Side-chain swaps in an antibody Fv against a PadR family regulator

A helical tyrosine, with a lysine and a glutamate further along the same helix, marked the site on the target, a PadR family transcriptional regulator from a Gemmatimonadota bacterium. A second helix and an arginine-rich loop also faced the binder, an antibody Fv.

Target sequence: MPGITPLTYQILLALADGDGHGYGIIKEIEQRSGSTSAPSTGALYLALQRMEGEGLIQEAPARPGDDARRRYYRLSAKGRRRAEQESIHLAVLVAAARDKKLIVGGAS

Starting design: VH: QVQLVQSGAEVKKPGSSVKVSCKASGGTFTDYDIIWVRQAPGQGLEWMGRINPSTGFTNYAQKFQGRVTITADKSTTTAYMELSSLRSEDTAVYYCARLEFDGDFPAITDWGQGTLVTVSS VL: DIQMTQSPSTLSASVGDRVTITCRASQSILKFLAWYQQKPGKAPKLLIYKASTLESGVPSRFSGSGSGTEFTLTISSLQPDDFATYYCQQHFNDPGTFGQGTKLEIK

Backbone model:
């Protein structure tokens, strides 16, 4: 399969540590991106819909005590494997970029 | 319940700048975005920009890009909007507002009382 | 930017009438639409979000419908308190553009 989009990968990262809802995902992406563009609300929900249809994420139970209107998502087994695969690919590219001295502030 | 209290009315000369404050109380300041919307006399509502107070991330309507700066101070739970190079058509009531995301779909659930900024006279 | 076009600009109606205000988006915004009521000298008040969900405390005579590019706000039996200007707003992307407003005048 071709590589996944940056937005898809960001969503997978946001769900890696546990179930998340749309606003929490947006906030994590904005926080991680700094001054770079963050997804619009519509773009996020379209991506979530697409990722659910591709089997990368699935709906998760609402958390007790949270706003009943929140929809929670979690990684599927397929979604976790794709996130791990892409993370390895990116680590190789980051190492190459570092060797070529293109990294000025550092990266993980 | 969230309350947004804005600074008082201002009279400004053309070419100057104005900075409006928006003090939030109730709720958690870092759990929602603050947006700024203005309304010229007898006119409709105009979206200016938004800020994520947790990260400082901002996005501005193109019309105001280069003239508007929105900031937030987490320690005082206060957002600010500064508009520079004022002209007479900038005369308006300026609102800060809470953009709520908790219900899957965003909406503006809380509005400040508004701040009248009058340019020239 | 997504353009939001409201119609009519002004609407005159009598107490008890059914009124409908429409809002059209220049591209699909799914259900990312909210309706606000604004009375003279006051900040707007949220009526409806997600195109059709009533905000808490809003009278049931208000209803919203639509998806994609066409949306309506309906007041089933107009009351004197409903004299106001009504705005739609999309939240699909930034800037969260508003319609130009509909002034509802009660006779």
């Amino acid at each position: 399969m071709p590589g996944i989009t940056p937005l898809t990968y960001q969503i997978l990262l946001a769900l890696a540590d546990g179930d998340g809802h749309g606003y929490g995902i947006i906030k994590e992406i904005e926080q991680r991106s700094g001054s770079t563009s963050a997804p619009s609300t519509g773009a996020l929900y379209l991506a979530l819909q697409r990722m659910e249809g591709e089997g990368l994420i699935q709906e998760a139970p609402a958390r007790p005590g949270d706003d009943a209107r929140r929809r929670y998502y979690r990684l599927s087994a397929k979604g976790r494997r794709r996130a791990e695969q892409e993370s390895i690919h990116l680590a190789v590219l980051v190492a190459a970029a570092r060797d070529k001295k293109l990294i000025v502030g550092g990266a993980s | 319940q969230v309350q947004l209290v804005q600074s008082g009315a201002e009279v400004k000369k053309p070419g100057s700048s104005v900075k409006v404050s928006c003090k939030a109380s109730g709720g958690t300041f870092t759990d929602y975005d603050i947006i700024w919307v203005r309304q010229a006399p007898g006119q409709g509502l105009e979206w200016m920009g938004r800020i994520n107070p947790s990260t400082g991330f901002t996005n501005y309507a193109q019309k105001f890009q280069g003239r508007v700066t929105i900031t937030a101070d987490k320690s005082t739970t206060t957002a600010y909007m500064e508009l520079s190079s004022l002209r007479s058509e900038d005369t308006a009531v300026y609102y800060c507002a809470r953009l709520e995301f908790d219900g899957d779909f965003p909406a503006i659930t809380d509005w400040g009382q508004g701040t009248l900024v009058t340019v020239s006279s | 930017d997504i353009q939001m076009t409201q119609s009519p600009s002004t609407l005159s109606a009598s107490v008890g009438d059914r009124v409908t205000i429409t809002c059209r988006a220049s591209q699909s915004i799914l259900k990312f639409l909210a309706w606000y009521q604004q009375k003279p000298g006051k900040a707007p008040k949220l009526l409806i979000y997600k195109a059709s969900t009533l905000e808490s405390g809003v009278p049931s005579r208000f209803s919203g419908s639509g998806s994609g590019t066409e949306f309506t706000l309906t007041i089933s039996s107009l009351q004197p308190d409903d004299f106001a200007t009504y705005y739609c707003q999309q939240h699909f992307n930034d800037p969260g553009t508003f319609g130009q407003g509909t002034k509802l005048e009660i006779k």

All structures, and all gains or losses in binding, were computed rather than measured. Each trial altered the working design, the best obtained up to that point. Residues were numbered sequentially along each chain, not by an antibody scheme.

Trial 1. Heavy-chain S54D was, by prediction, a probable wash. The serine in CDR-H2 had only grazed target Lys27, whereas the aspartate lay against it and formed a salt bridge. The cost of stripping water from the two charges may have offset their attraction. The swap was not kept.

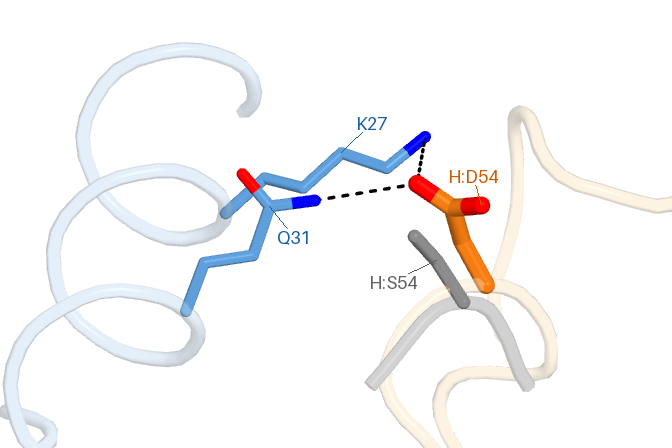
Heavy-chain S54D beside target Lys27 and Gln31, with the old side chain gray, the new one orange and target residues blue. The close-ups each come from a single predicted structure, whose polar contacts are dashed; the text goes by what most predictions agree on, which may be fewer bonds.

Trial 2. All told, the heavy-chain D31I+D33V variant was predicted to bind more weakly. In CDR-H1, position 31 stayed in marginal contact with target Tyr23. At position 33, valine removed a negative charge near target Glu30 and rested against Tyr23, while light-chain Asn93 gained a hydrogen bond to target Ser40. These seemingly favorable contacts did not explain the decline, and the pair was dropped.

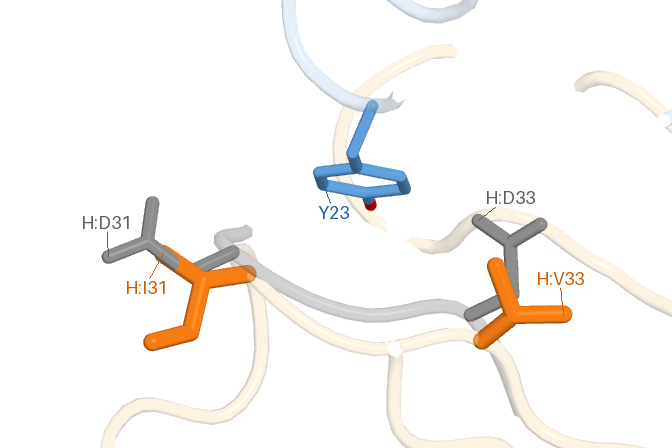
Heavy-chain D31I+D33V with target Tyr23.

Trial 3. Upon heavy-chain A107F, the complex was predicted to form more readily. The alanine in CDR-H3 had made no lasting contact, but the phenylalanine reached Arg69 in the target loop, and heavy-chain Asp104 settled against target Tyr73. An aromatic ring offers a broad surface to an arginine side chain, which plausibly accounted for the gain. This variant became the working design.

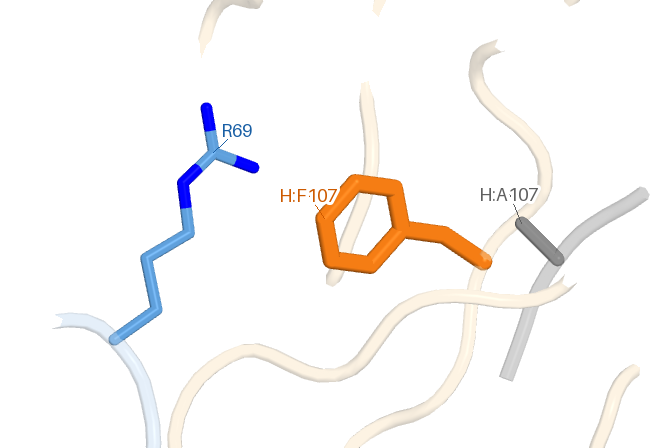
Heavy-chain A107F with target Arg69.

Trial 4. Light-chain L30N probably left the binder holding the target just as tightly, as modelled. The leucine in CDR-L1 had leaned on target Tyr45 and Leu46, which the polar asparagine only brushed. That hydrophobic contact apparently contributed little, though the leucine was retained.

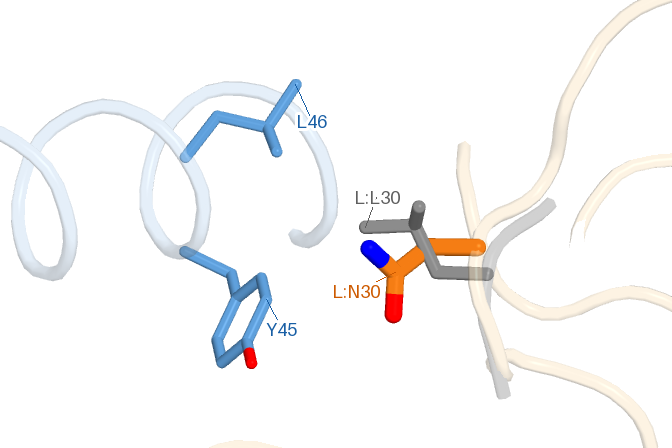
Light-chain L30N with target Tyr45 and Leu46.

Trial 5. The main finding for heavy-chain F57R was that it left predicted binding about the same. The phenylalanine in CDR-H2 had lain against target Glu30 and Ser35. Arginine contacted target Glu30 and Gly34 and hydrogen-bonded to the Glu30 backbone, but heavy-chain Thr55 lost its own bond to that residue. One bond may simply have replaced another, and the swap was set aside.

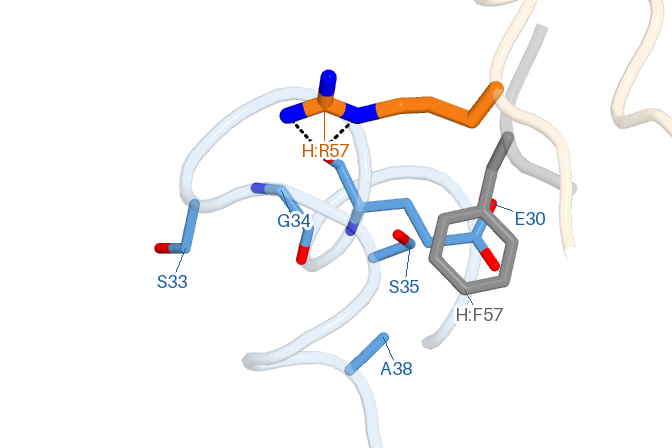
Heavy-chain F57R with target Glu30, Gly34 and Ser35.

Trial 6. Of the working design and the heavy-chain T55E + light-chain F32I variant, the better predicted binder was the working design, by far. Heavy-chain Thr55 had touched target Lys27 and Gln31 and hydrogen-bonded to Glu30, whereas glutamate engaged only Gln31, through packing and a hydrogen bond. Light-chain Ile32 kept contact with target Tyr45 but lost Gly42. New contacts from heavy-chain Glu100 to target Arg70 and from heavy-chain Phe101 to target Ile26 did not compensate. Either the added acid or the missing ring could have been responsible.

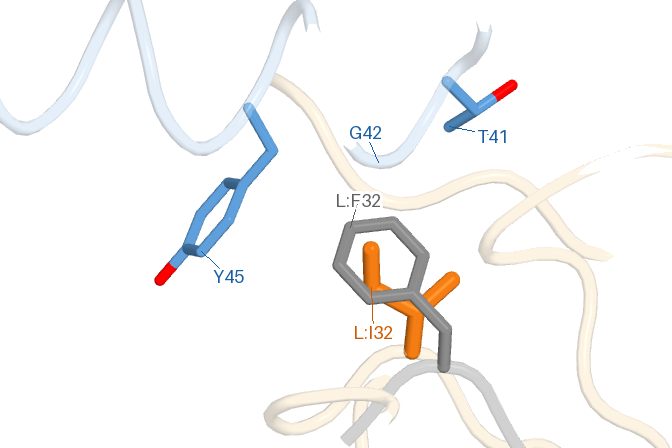
Light-chain F32I with target Thr41, Gly42 and Tyr45.

Trial 7. Heavy-chain Y32N + light-chain H91L was computed to be a probable improvement. Both positions gave up hydrogen bonds, heavy-chain Tyr32 to target Asp67 and the light-chain His91 backbone to target Thr41, and their replacements hardly met the target. Elsewhere, the heavy-chain Asp33 backbone bonded to target Tyr23, light-chain Asn93 bonded to target Ser40, and heavy-chain Phe57 reached target Gly34. The benefit may have come from neighboring residues settling differently, with neither swap separable from the other. Both were carried forward.

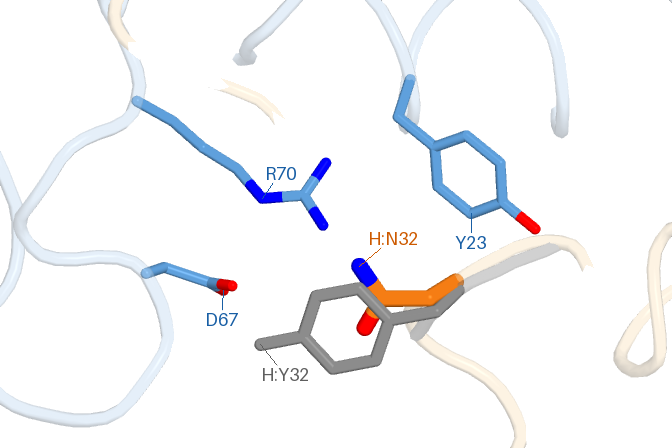
Heavy-chain Y32N with target Tyr23, Asp67 and Arg70.

Trial 8. All told, the heavy-chain F101W + light-chain L30N variant was expected to bind about as well as the working design. The tryptophan in CDR-H3 kept the phenylalanine's contacts with target Tyr23 and Arg70 and added Ile26 and Thr41, while the asparagine again withdrew from target Tyr45 and Leu46. Heavy-chain Asp104 gained a salt bridge to target Arg71, but heavy-chain Asp33, Ser54 and Phe57 gave up contacts. Gains and losses seemed to cancel, and neither swap was kept.

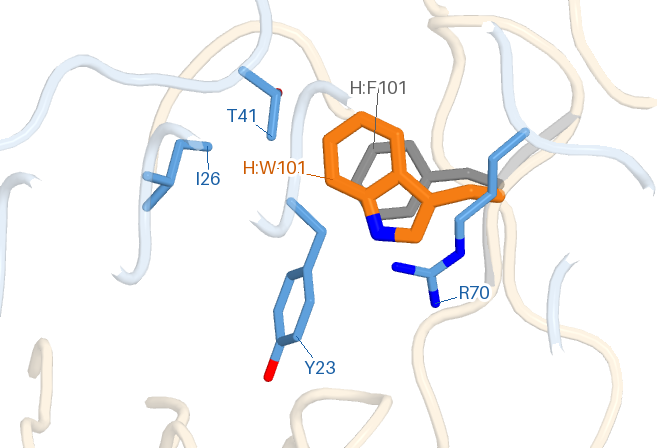
Heavy-chain F101W with target Tyr23, Ile26, Thr41 and Arg70.

Trial 9. Upon heavy-chain G27I + light-chain F92A, the complex was predicted to form far less readily. Heavy-chain position 27 only skimmed target Asp66 before and after. In CDR-L3, alanine bonded backbone to backbone with target Thr41 and Gly42, but the ring's packing against Gly42 and Leu46 disappeared. Heavy-chain Arg50 engaged target Tyr23 as heavy-chain Asp33 and Asn52 lost hydrogen bonds to it, and Asn52 also released target Glu30. Losing the ring, or the glycine's flexibility, may have unsettled the interface. The pair was rejected.

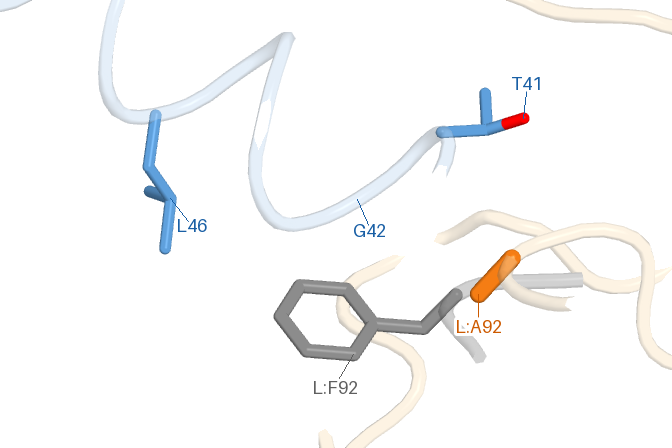
Light-chain F92A with target Thr41, Gly42 and Leu46.

Trial 10. Heavy-chain L99T+F101W probably left the binder holding the target more tightly, as modelled. Position 99 made no persistent contact with either side chain. Tryptophan extended the phenylalanine's footprint from target Tyr23 and Arg70 to include Gly22, Ile26 and Thr41. Heavy-chain Asn32 bonded to target Arg70, and heavy-chain Gly103 and Asp104 engaged target Arg71, although light-chain Phe92 and Asn93 lost contacts. Since tryptophan had brought no net gain in trial 8, the threonine may have helped CDR-H3 accommodate the larger ring. Both swaps entered the working design.

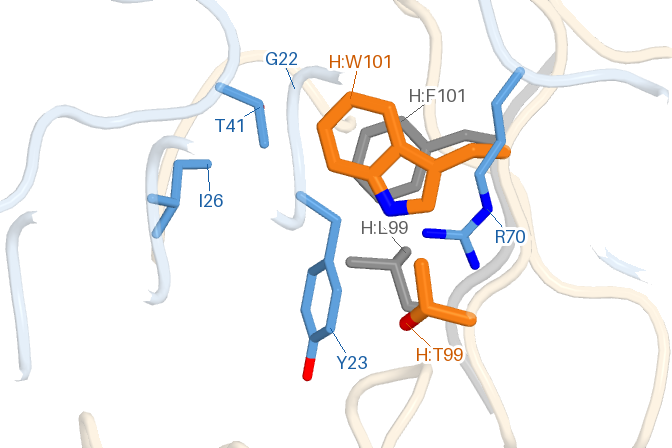
Heavy-chain L99T+F101W with target Gly22, Tyr23, Ile26, Thr41 and Arg70.

Trial 11. The main finding for heavy-chain D31Q was that it left the computed strength of the interaction essentially alone. Both residues hydrogen-bonded to target Arg70 through the binder's backbone, which presumably made the side chain unimportant. Heavy-chain Asp33 lost its backbone bond to target Tyr23 without evident cost. The swap was not adopted.

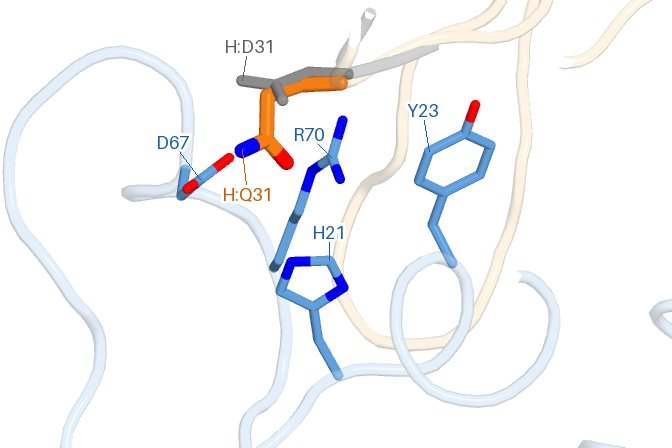
Heavy-chain D31Q with target His21, Tyr23, Asp67 and Arg70.

Trial 12. Of the working design and the light-chain G96Y variant, neither was clearly the better predicted binder. The glycine in CDR-L3 had made no stable contact. Tyrosine hydrogen-bonded to the backbone of target Thr41, and light-chain Asn93 engaged target Ser40. The contacts did not reveal why these additions brought no gain, and the glycine stayed.

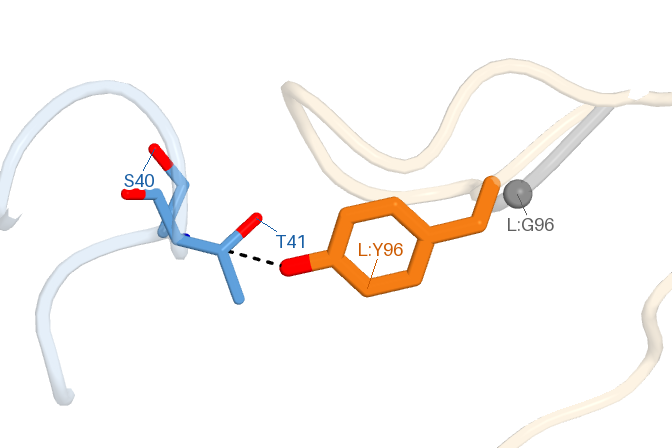
Light-chain G96Y with target Ser40 and Thr41.

Trial 13. Heavy-chain D33S + light-chain F32N was, by prediction, a probable impairment, and a large one. Serine preserved the backbone bond to target Tyr23 but lost the aspartate's side-chain bond and packing there. Asparagine abandoned target Gly42 and Tyr45 and scarcely reached Thr41. Heavy-chain Trp101 and Gly103 also lost contacts with the target's arginine loop. As in trial 6, the result suggested that a flat ring suited the helix surface exposed at target Gly42, although neither trial isolated that swap. The pair was discarded.

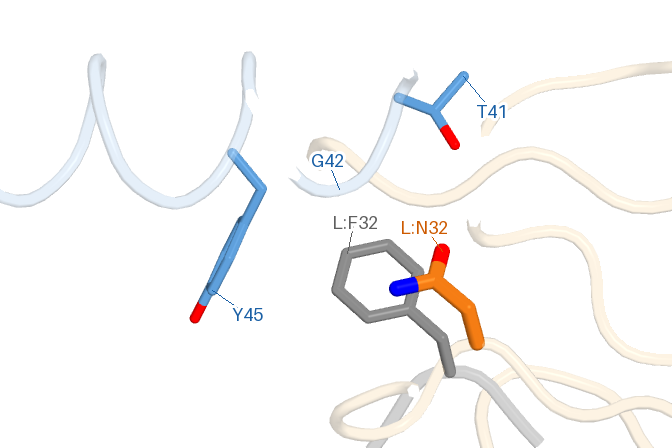
Light-chain F32N with target Thr41, Gly42 and Tyr45.

Trial 14. All told, the heavy-chain T55D + light-chain L30F variant was modelled to bind more weakly. The threonine's hydrogen bond to target Glu30 and contact with Gln31 gave way to a negative charge beside Glu30. The phenylalanine kept target Leu46 but lost Tyr45, and heavy-chain Trp101 slipped off target Gly22 and Ile26. Charge repulsion was a plausible cause, compatible with trial 6, but the light-chain swap could have contributed. The working design stood.

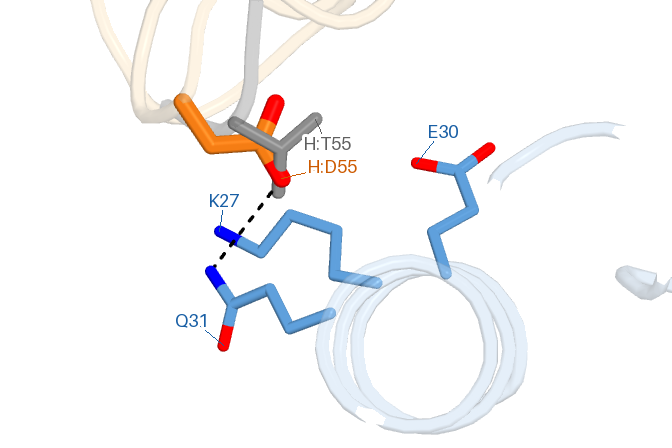
Heavy-chain T55D with target Lys27, Glu30 and Gln31.

Trial 15. Upon heavy-chain F57G+G103V, the complex was expected to form much less readily. Glycine at position 57 removed the packing against target Glu30. Valine at position 103 kept the backbone bond to target Arg69 but traded the one to Arg71 for simple contact. Heavy-chain Asp104 lost its salt bridge to target Arg71, and heavy-chain Trp101 left target Arg70. The branched side chain may have distorted the pairing of the two loops, though its effect could not be separated from loss of the ring. Neither swap was kept.

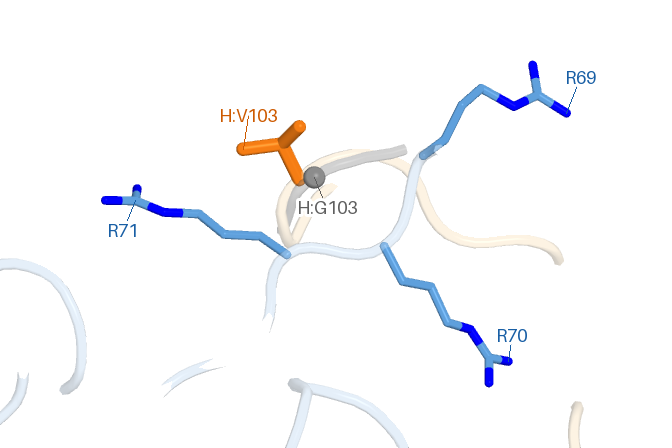
Heavy-chain G103V with target Arg69, Arg70 and Arg71.

The best design overall came from trial 10 and was predicted to bind far better than the start. It carried heavy-chain Y32N+L99T+F101W+A107F and light-chain H91L.

Final design: VH: QVQLVQSGAEVKKPGSSVKVSCKASGGTFTDNDIIWVRQAPGQGLEWMGRINPSTGFTNYAQKFQGRVTITADKSTTTAYMELSSLRSEDTAVYYCARTEWDGDFPFITDWGQGTLVTVSS VL: DIQMTQSPSTLSASVGDRVTITCRASQSILKFLAWYQQKPGKAPKLLIYKASTLESGVPSRFSGSGSGTEFTLTISSLQPDDFATYYCQQLFNDPGTFGQGTKLEIK

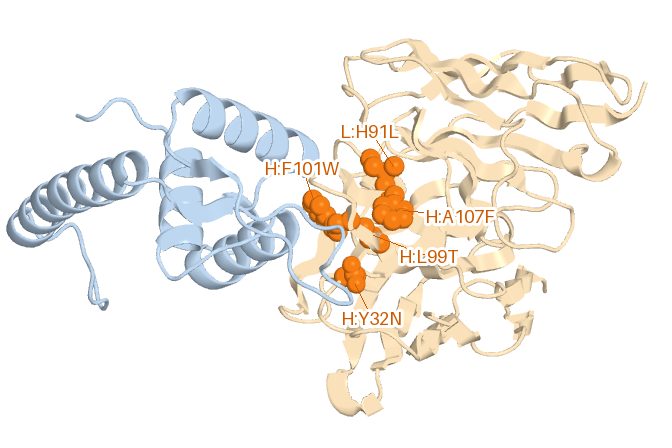
The final complex, with the target pale blue, the binder pale orange and side chains that differ from the start as orange spheres.

The predictions favored an aromatic CDR-H3 fitted closely to the target's arginine loop. Heavy-chain Phe107, against target Arg69, was the only gain traced to a single swap. Heavy-chain Trp101, spanning target Tyr23, Ile26, Thr41 and Arg70, was favored together with heavy-chain Thr99, as was heavy-chain Asn32 together with light-chain Leu91. Heavy-chain Gly103 paired with the target loop's backbone, and heavy-chain Asp104 supplied an acid for target Arg71.

Along the helices, the preferred models used short hydrogen-bonding side chains, heavy-chain Asp33, Asn52 and Thr55, around target Tyr23 and Glu30, and the rings of light-chain Phe32 and Phe92 over target Gly42. On the evidence of paired swaps only, the predictions disfavored removing those rings, replacing heavy-chain Asp33, placing an acid at heavy-chain position 55, or adding bulk at heavy-chain position 103. Extra polar contacts from heavy-chain positions 54 and 57 or light-chain position 96 offered no predicted advantage.